# Side-chain edits in an antibody Fv designed against a TfoX C-terminal domain-containing protein

The starting design is an antibody Fv modelled against a TfoX C-terminal domain-containing protein. Every structure here is computed, and each stated effect on binding comes from calculation rather than experiment.

Target sequence: MSQLTNLPNIGKILEKQLNTVGIKTIEDLKEIGSKEAWLKIREIDDSACYNRLCGLEGAIQNIRWFDLSDKDKKDLKDFYQFCK

Starting design: VH: QVQLQQSDAELVKPGASVKISCKASGYNFTYYAMHWAKQKPEQGLEWIGYINLYRGTTKYNEKFKGKATLTADKSSSTAYMQLNSLTSEDSAVYFCKRDVFSHWGQGTTLTVSS VL: DIQMTQSPASLSVSVGETVTITCRASENVGDSLAWYQQKQGKSPQLLVYAIDFLKDGVPSRFSGSGSGTQYSLKINSLQSEDFGSYYCQHFGLFLYTFGGGTRLEIK

Predicted structure:
Amino acid sequence: MSQLTNLPNIGKILEKQLNTVGIKTIEDLKEIGSKEAWLKIREIDDSACYNRLCGLEGAIQNIRWFDLSDKDKKDLKDFYQFCK
Amino acid sequence: QVQLQQSDAELVKPGASVKISCKASGYNFTYYAMHWAKQKPEQGLEWIGYINLYRGTTKYNEKFKGKATLTADKSSSTAYMQLNSLTSEDSAVYFCKRDVFSHWGQGTTLTVSS
Amino acid sequence: DIQMTQSPASLSVSVGETVTITCRASENVGDSLAWYQQKQGKSPQLLVYAIDFLKDGVPSRFSGSGSGTQYSLKINSLQSEDFGSYYCQHFGLFLYTFGGGTRLEIK
């Protein structure tokens, strides 16, 4: 019932990608986390960028990605660079 | 191009252990979880479990807890599955498979024979 | 736990015929459904993902469809290379579930 597009930062395209890789609800997304969700999406969209990763984390926290803390942004950036 | 190269067929005695390898190439090994599946003759595929290579965590089908142990060596880009206390019911072809959709290893035939 | 029931278990058909293989889930599986082809002695190969998206290189005679709890793989105008086994798969967040398989044999 809960559509992922009800979360901040998640539009129809990202919702379809999440559903395609088995992430269907906010509860699914919170359980797997932004980093692993982002990795799964890269299997079907290798253009997934740092902003997409920030969008997923913001969605989990129910805030715009611009509003992520500096600590969270740095953590996500370090992860992105490690995986790049 | 992505390749998953599994170790050669094994013939082992009941009660023994075996370790099947799956060497990955053509992609960054830590980006994707590695799944394992069992296929007995005349039966379909059974999912065994996965190892998450980024987080270092594993998850198993309950049927295979205590039977299978999944590990990996990041430096050699190789995933491993160890099977313990082998019986004739463990005779099967075993596949490694990259998360999510495609890319399977070629399979490793295990024969457990007295 | 989600169960996937695949039918028929086997089917004998001739080149040029059209077949439909079905997969029924115990609950709604949404877009998390794929189809694989397995030739004897080979590993499974992906044909269709997300219900109806053909993997690159898969002939257009293959098509997937379905929603809710019922999904189908259709093969139009069978070719000799299409004989083998077919599996549907649901994958959840951490677990994979396979259908029982359909063996497609030449008549």
């Amino acid at each position: 019932m809960s559509q992922l597009t009800n979360l901040p930062n998640i539009g129809k395209i990202l919702e379809k990608q999440l559903n395609t890789v088995g992430i269907k609800t906010i509860e699914d997304l919170k359980e797997i986390g932004s980093k692993e969700a982002w990795l799964k999406i890269r299997e079907i969209d290798d253009s997934a960028c740092y902003n997409r990763l920030c969008g997923l984390e913001g969605a989990i926290q129910n805030i715009r990605w611009f509003d992520l803390s500096d600590k969270d942004k740095k953590d996500l950036k370090d992860f992105y660079q490690f995986c790049k | 191009q992505v390749q998953l190269q599994q170790s050669d067929a094994e013939l082992v005695k009941p009660g023994a252990s075996v370790k099947i390898s799956c060497k990955a190439s053509g992609y960054n090994f830590t980006y994707y979880a590695m799944h394992w599946a069992k296929q007995k003759p005349e039966q379909g595929l059974e999912w065994i479990g996965y190892i998450n290579l980024y987080r270092g965590t594993t998850k198993y089908n309950e049927k295979f807890k205590g039977k299978a142990t999944l590990t990996a060596d990041k430096s050699s880009s190789t995933a491993y599955m160890q099977l313990n206390s082998l019986t004739s019911e463990d005779s099967a072809v075993y596949f490694c498979k990259r998360d999510v959709f495609s890319h399977w290893g070629q399979g490793t035939t295990l024969t457990v024979s007295s | 736990d989600i169960q996937m029931t695949q039918s028929p278990a086997s089917l004998s058909v001739s080149v040029g015929e059209t077949v439909t293989i079905t997969c029924r889930a115990s609950e709604n599986v949404g877009d998390s459904l794929a189809w694989y082809q397995q030739k004897q002695g080979k590993s499974p190969q992906l044909l269709v993902y997300a219900i109806d998206f053909l993997k690159d290189g898969v002939p257009s005679r293959f098509s997937g469809s379905g929603s809710g709890t019922q999904y189908s793989l259709k093969i139009n105008s069978l070719q000799s290379e299409d004989f083998g086994s077919y599996y549907c798969q649901h994958f959840g967040l951490f677990l994979y579930t396979f259908g029982g398989g359909t063996r497609l044999e030449i008549k």

Residues are numbered sequentially along each chain, not by an antibody scheme. The heavy chain meets several charged target residues: heavy Asn52 and Arg55 engage target Glu36, and heavy Asp99 pairs with target Lys40. Heavy Tyr31 rests on target Leu39 and Cys83, and heavy Phe101 on target Thr20 and Ile44. The light chain follows the target's helical surface from Lys16 to Val21 into the next loop, while light Leu93 and Phe94 lie near target Glu31.

Each round edits the best design so far, called the parent, and is compared with it.

## Round 1

With lysine in place of heavy Arg55 and phenylalanine in place of light Leu93, the design ranks lower. In the parent, the arginine forms a salt bridge with target Glu36 and a hydrogen bond to the backbone of target Ile32, while the leucine packs against target Asp28, Glu31 and Ile32. The variant cannot be placed reliably on the target, and this round does not separate the two edits. Neither is kept.

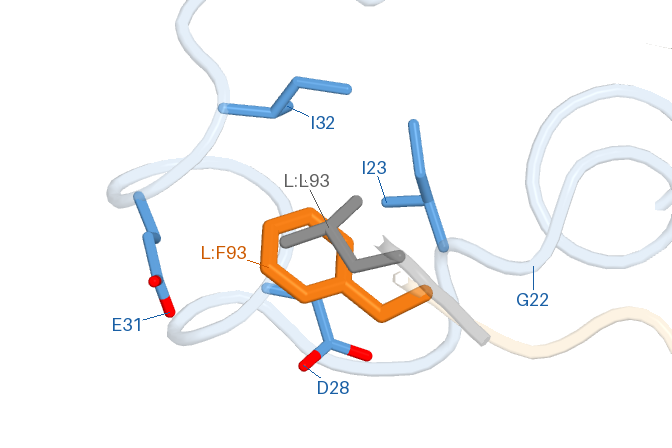
Phenylalanine in place of light Leu93, with the old side chain gray, the new one orange, and target Gly22, Ile23, Asp28, Glu31 and Ile32 blue. Each close-up shows one of several predicted models, with close polar atoms joined by dashes; the description keeps to bonds found in a majority of the models.

## Round 2

Phenylalanine in place of light Leu93, alone, also gives a predicted loss. The binding geometry is again uncertain, so this CDR-L3 edit could account for the previous result by itself. A rigid ring may fit poorly where leucine lies against target Asp28, Glu31 and Ile32. The parent stands.

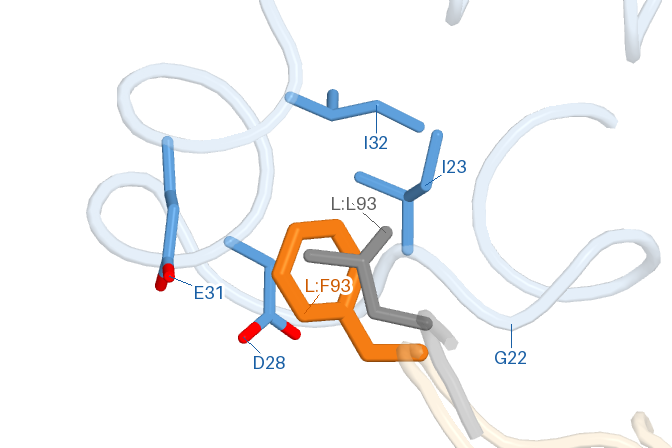
Phenylalanine in place of light Leu93, beside target Asp28, Glu31 and Ile32.

## Round 3

Serine in place of heavy Phe101, with tyrosine in place of light Phe91, ranks worse. The parent's heavy CDR-H3 ring covers target Thr20 and Ile44, and its light CDR-L3 ring covers target Thr20, Val21 and Gly22. No dependable model of the new complex emerges. Serine removes nonpolar surface and tyrosine adds a hydroxyl that needs room, so either could be responsible. Both are dropped.

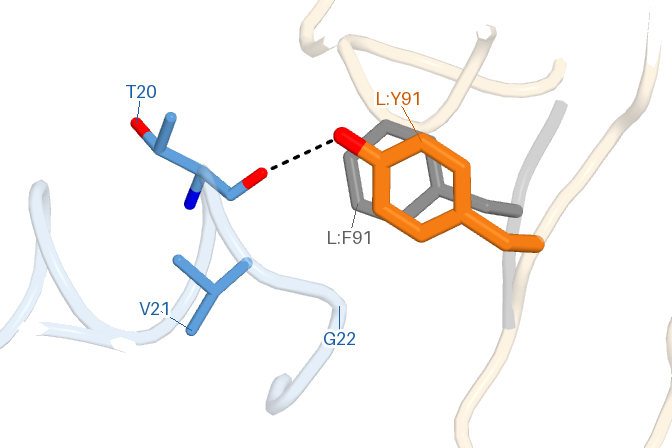
Tyrosine in place of light Phe91, near target Thr20, Val21 and Gly22.

## Round 4

Threonine in place of light Asp31 and valine in place of light Phe91 together bring a predicted gain. The CDR-L1 threonine still touches target Lys16, but lacks aspartate's salt bridge to it and the contact with target Asn19. Valine reaches only target Val21, and light Leu93 loses touch with target Glu31. These reduced contacts do not explain the gain, although smaller side chains might let the loops settle more easily. The pair enters the parent, with neither edit credited alone.

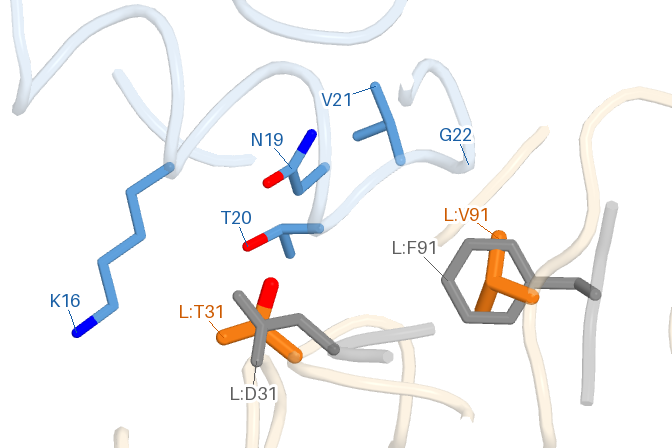
Valine in place of light Phe91 and threonine in place of light Asp31, with target Lys16, Asn19, Thr20, Val21 and Gly22.

## Round 5

The modelled interface deteriorates with phenylalanine in place of heavy Tyr54 and tryptophan in place of heavy Phe101. Each keeps its predecessor's target partners: Lys35 and Phe79 for the first, Thr20 and Ile44 for the second. Elsewhere, heavy Val100 gains contact with target Glu43, and light Ser32 hydrogen-bonds to target Lys24. However, the salt bridge from heavy Arg98 to target Glu43 disappears, as does packing of heavy Tyr31 on target Phe79 and heavy Tyr32 on target Leu39. This suggests an unfavorable shift of the heavy chain, and the edits are discarded.

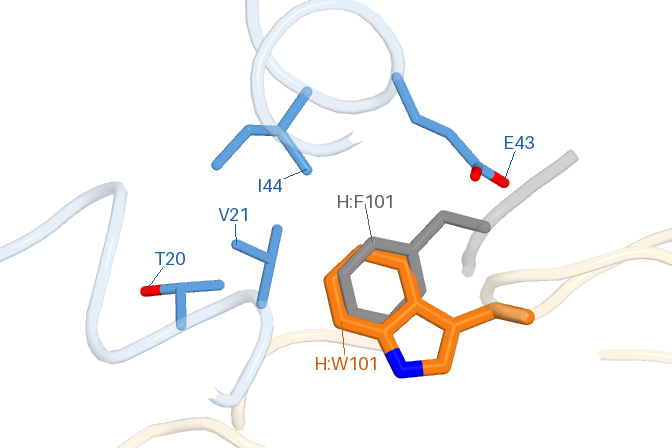
Tryptophan in place of heavy Phe101, among target Thr20, Val21, Glu43 and Ile44.

## Round 6

Methionine in place of light Leu93, with alanine in place of light Tyr96, leaves the ranking essentially unchanged. Methionine keeps leucine's contacts with target Asp28 and Ile32, adds target Ile23 and Glu31, and makes a backbone hydrogen bond to target Lys40. Alanine gives up tyrosine's marginal contact with that lysine, while the heavy Phe101 backbone bonds to target Glu43. A flexible nonpolar chain seems acceptable at light position 93, though the edits could offset each other. The parent is retained.

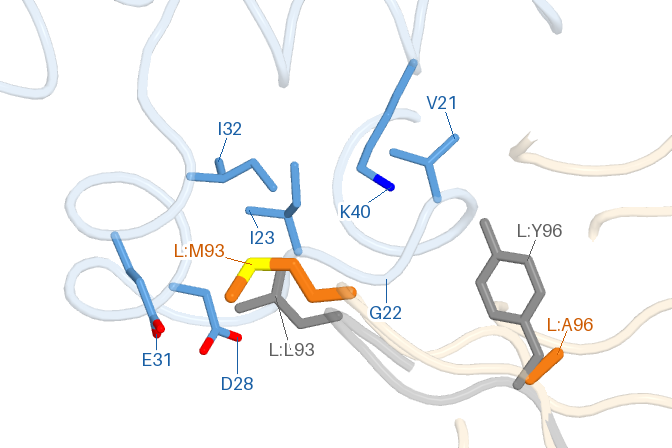
Methionine in place of light Leu93 and alanine in place of light Tyr96, with target Ile23, Asp28, Glu31, Ile32 and Lys40.

## Round 7

Asparagine in place of light Leu93 produces a large predicted loss. The leucine lies against target Asp28 and Ile32, whereas the variant has no trustworthy placement. Asparagine is similar in size but polar, so the site probably needs nonpolar character as well as a suitable shape. Leucine stays.

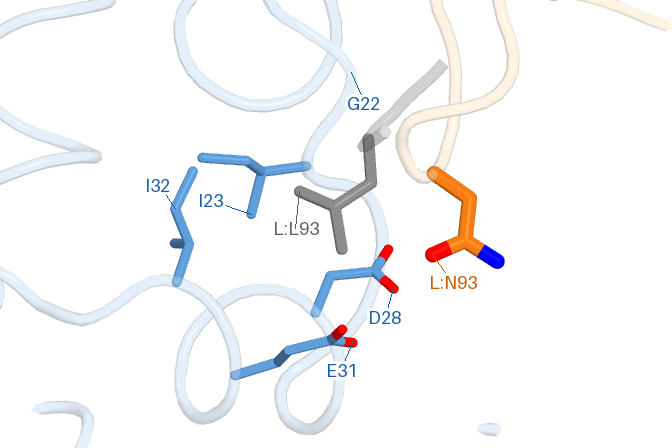
Asparagine in place of light Leu93, near target Ile23, Asp28, Glu31 and Ile32.

## Round 8

Given aspartate in place of light Val29 and tyrosine in place of light Phe94, the design ranks far lower. The valine only grazes target Lys24, and the phenylalanine rests on target Glu31. The new complex is too uncertain to interpret. A charge at light position 29, which commonly points inward to support CDR-L1, could disturb that loop, but the added hydroxyl may also matter. Neither edit goes forward.

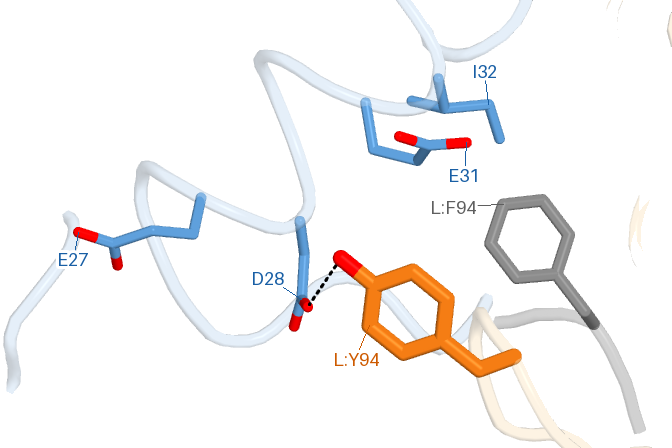
Tyrosine in place of light Phe94, beside target Glu27, Asp28, Glu31 and Ile32.

## Round 9

Tryptophan in place of light Val91 ranks far worse. Valine sits against target Val21, and the tryptophan variant finds no well-defined binding position. Although the starting design accommodates phenylalanine here, the larger double ring probably exceeds the available space. Valine remains.

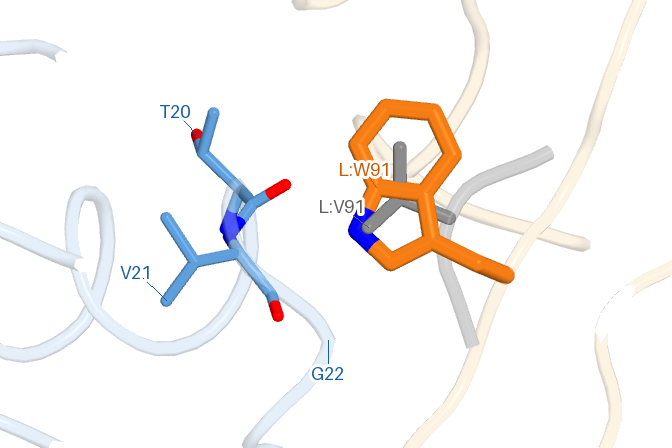
Tryptophan in place of light Val91, next to target Thr20, Val21 and Gly22.

## Round 10

With leucine in place of heavy Tyr54, the modelled interface improves. The CDR-H2 tyrosine packs against target Lys35 and Phe79, while leucine only brushes target Glu36. Across the interface, light Thr31 gains a hydrogen bond to the backbone of target Thr20. Local contacts do not account for the result, but removing the ring may let the whole Fv seat better. This variant becomes the parent.

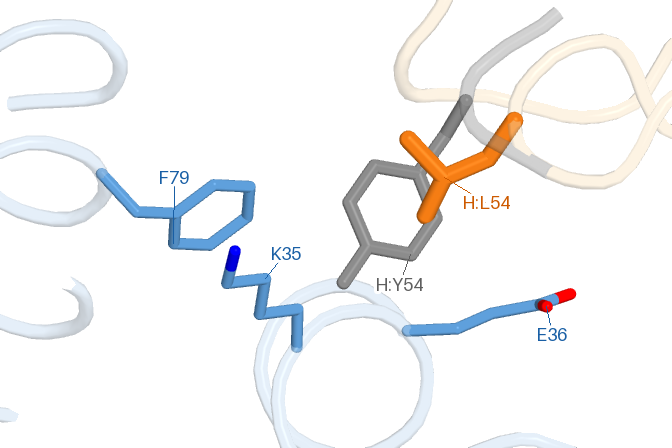
Leucine in place of heavy Tyr54, with target Lys35, Glu36 and Phe79.

## Round 11

A large predicted loss follows from asparagine in place of light Ser32. The serine hydrogen-bonds to the backbone of target Asn19, and without it the complex cannot be modelled with confidence. Asparagine can also form hydrogen bonds, but its longer side chain may not fit so close to the target's main chain. Serine is kept.

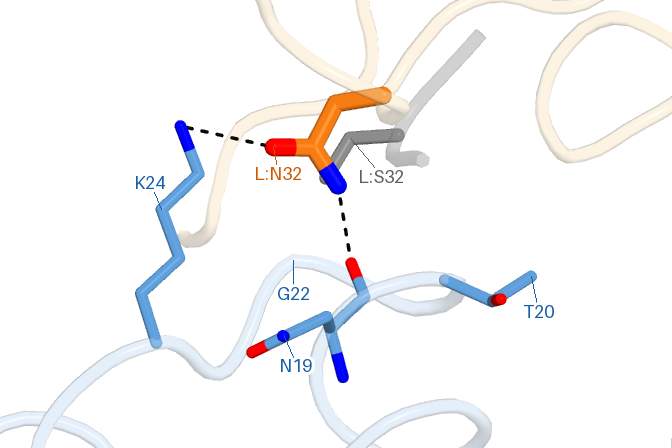
Asparagine in place of light Ser32, near target Asn19, Thr20, Gly22 and Lys24.

## Round 12

Glutamate in place of light Phe53 ranks higher. The CDR-L2 ring makes only glancing contact with target Lys16, whereas glutamate forms a salt bridge with it. The lysine has lacked its acidic partner since light Asp31 was replaced, and supplying one from another loop plausibly explains the gain. Glutamate is carried forward.

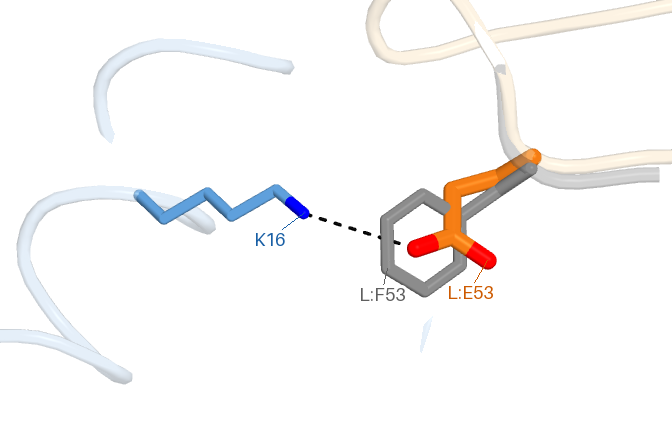
Glutamate in place of light Phe53, beside target Lys16.

## Round 13

Glutamine in place of light Thr31 and methionine in place of light Val91 yield a predicted loss. Glutamine touches target Lys16 and Asn19, but loses threonine's hydrogen bonds to the side chain and backbone of target Thr20. Methionine trades valine's packing on target Val21 for faint contact along target Thr20 to Gly22. Both longer side chains appear to fit less closely, though their effects cannot be separated. The parent is unchanged.

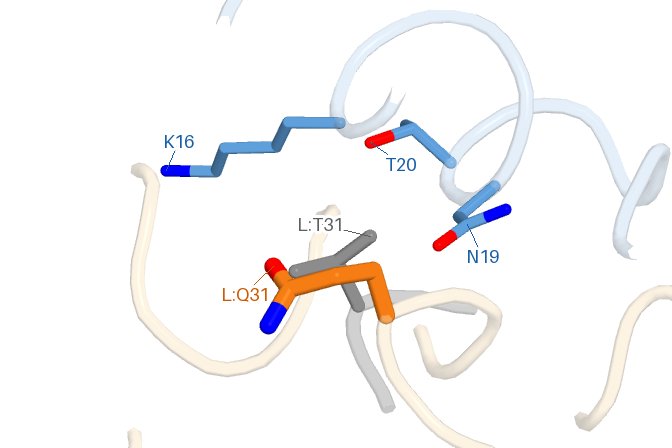
Glutamine in place of light Thr31, with target Lys16, Asn19 and Thr20.

## Round 14

Lysine in place of heavy Arg55, now alone, ranks about level with the parent. It keeps the hydrogen bond to the backbone of target Glu31 and adds one to that of target Ile32, but loses the salt bridge with target Glu36. These changes may roughly balance. Arginine is retained.

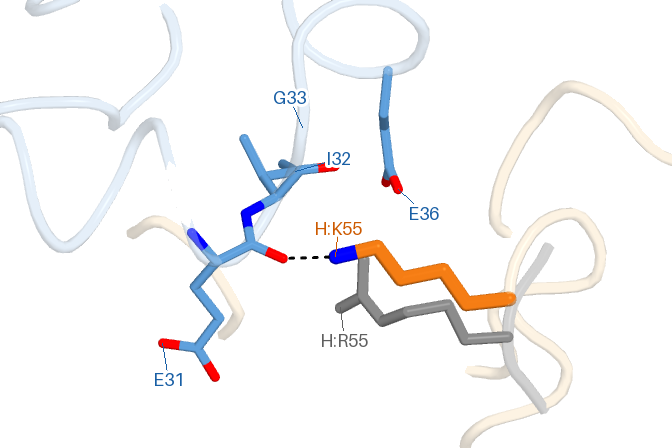
Lysine in place of heavy Arg55, among target Glu31, Ile32, Gly33 and Glu36.

## Round 15

The modelled interface deteriorates sharply with valine in place of light Thr31 and phenylalanine in place of light Ser32. The parent's hydroxyls bond to target Thr20 and the backbone of target Asn19, and the variant's position on the target is unresolved. Removing both hydroxyls while adding a bulky ring is a likely cause, although neither edit is isolated. Both are set aside.

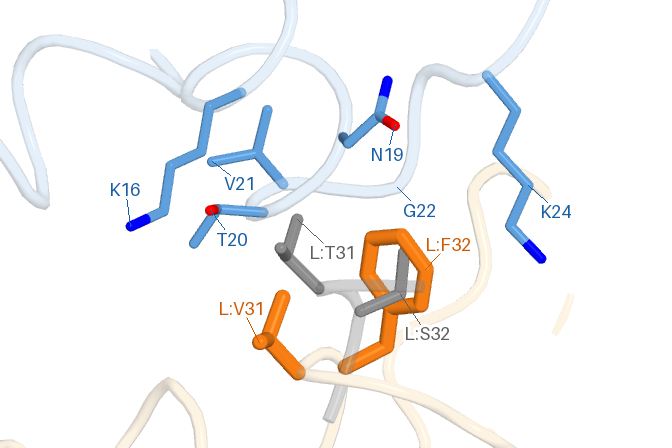
Phenylalanine in place of light Ser32 and valine in place of light Thr31, near target Lys16, Asn19, Thr20 and Lys24.

## Round 16

Leucine in place of heavy Tyr31, with isoleucine in place of heavy Thr57, ranks better. The CDR-H1 leucine covers the same nonpolar patch as tyrosine: target Leu39, Phe79, Phe82 and Cys83. Heavy position 57 has no consistent target contact before or after, and the heavy Phe101 backbone loses a hydrogen bond to target Glu43. The contacts leave the gain unexplained; leucine may suit the patch better, or isoleucine may steady CDR-H2. Both join the parent.

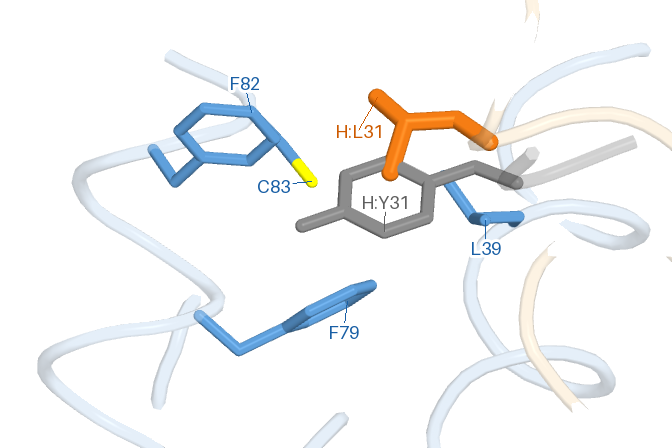
Leucine in place of heavy Tyr31, against target Leu39, Phe79, Phe82 and Cys83.

## Round 17

In the updated parent, lysine in place of heavy Arg55 again makes no clear difference to predicted binding. This time it reproduces arginine's packing on target Ile32, hydrogen bonds to the backbone of target Glu31 and Ile32, and salt bridge with target Glu36. Light Thr31 also gains a bond to the backbone of target Lys16. Either long, positive side chain seems to serve, and arginine stays.

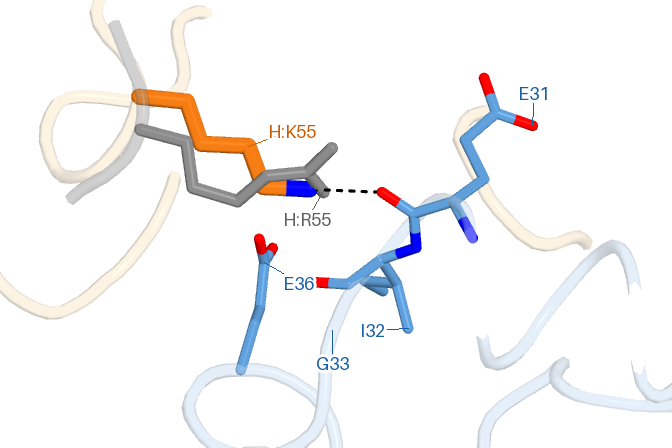
Lysine in place of heavy Arg55, with target Glu31, Ile32, Gly33 and Glu36.

## Round 18

With alanine in place of heavy Tyr32 and glutamate in place of heavy Arg98, the design ranks lower. Neither new residue holds a target contact, so tyrosine's slight touch on target Leu39 and Glu43 is lost, along with arginine's salt bridge to target Glu43. Heavy Lys97 and Ser102 engage that glutamate instead. Heavy Asp99 escapes the like charge of target Glu36 but loses its salt bridge with target Lys40, and heavy Val100 leaves target Val21. The charge reversal may rearrange CDR-H3, though the alanine could contribute. Neither edit is adopted.

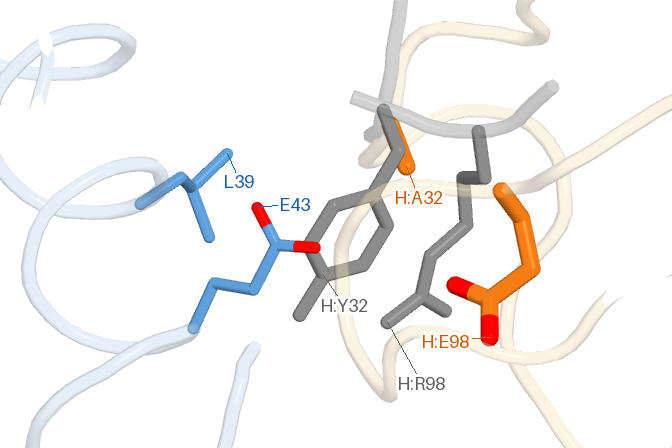
Alanine in place of heavy Tyr32 and glutamate in place of heavy Arg98, near target Leu39 and Glu43.

## The final design and what the target favors

The best design is the one from round 16, carrying heavy Leu31, Leu54 and Ile57 and light Thr31, Glu53 and Val91. It ranks far higher than the start, and its interface is predicted with confidence.

Final design: VH: QVQLQQSDAELVKPGASVKISCKASGYNFTLYAMHWAKQKPEQGLEWIGYINLLRGITKYNEKFKGKATLTADKSSSTAYMQLNSLTSEDSAVYFCKRDVFSHWGQGTTLTVSS VL: DIQMTQSPASLSVSVGETVTITCRASENVGTSLAWYQQKQGKSPQLLVYAIDELKDGVPSRFSGSGSGTQYSLKINSLQSEDFGSYYCQHVGLFLYTFGGGTRLEIK

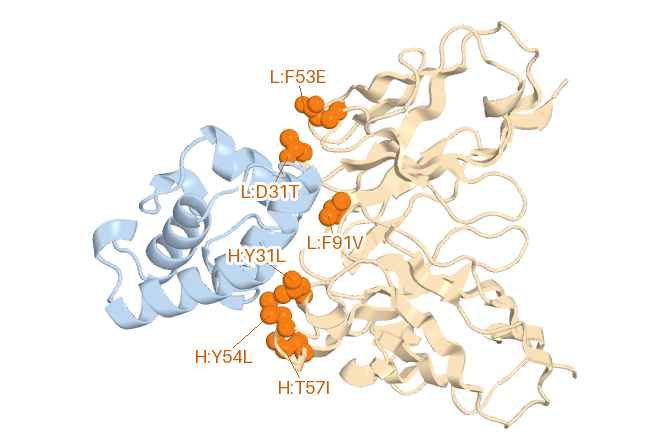
The final complex, with the target pale blue, the binder pale orange, and side chains that differ from the start as orange spheres.

The predictions favor complementary charges around the site. Light Glu53 pairs with target Lys16, heavy Asp99 with target Lys40, heavy Arg98 with target Glu43, and heavy Lys59 with target Glu31. Target Glu36 accepts hydrogen bonds from heavy Tyr50 and Asn52 and a salt bridge from heavy position 55, where arginine and lysine rank alike. Beside target Asn19 and Thr20, the models prefer the small hydroxyl side chains of light Ser32 and Thr31.

For packing, they mostly favor compact nonpolar residues: heavy Leu31 on the patch around target Phe79, heavy Leu54 at its edge, light Val91 on target Val21, and leucine or possibly methionine at light position 93 against target Ile32. Heavy Phe101 covers target Thr20 and Ile44 and is unsurpassed among the variants tried. Several of these preferences rest on paired edits and are less certain.

The clearest things to avoid, by prediction, are tryptophan at light position 91, phenylalanine or asparagine at light position 93, and side chains larger than serine at light position 32. More tentatively, the models argue against a charge at light position 29 or a reversed charge at heavy position 98.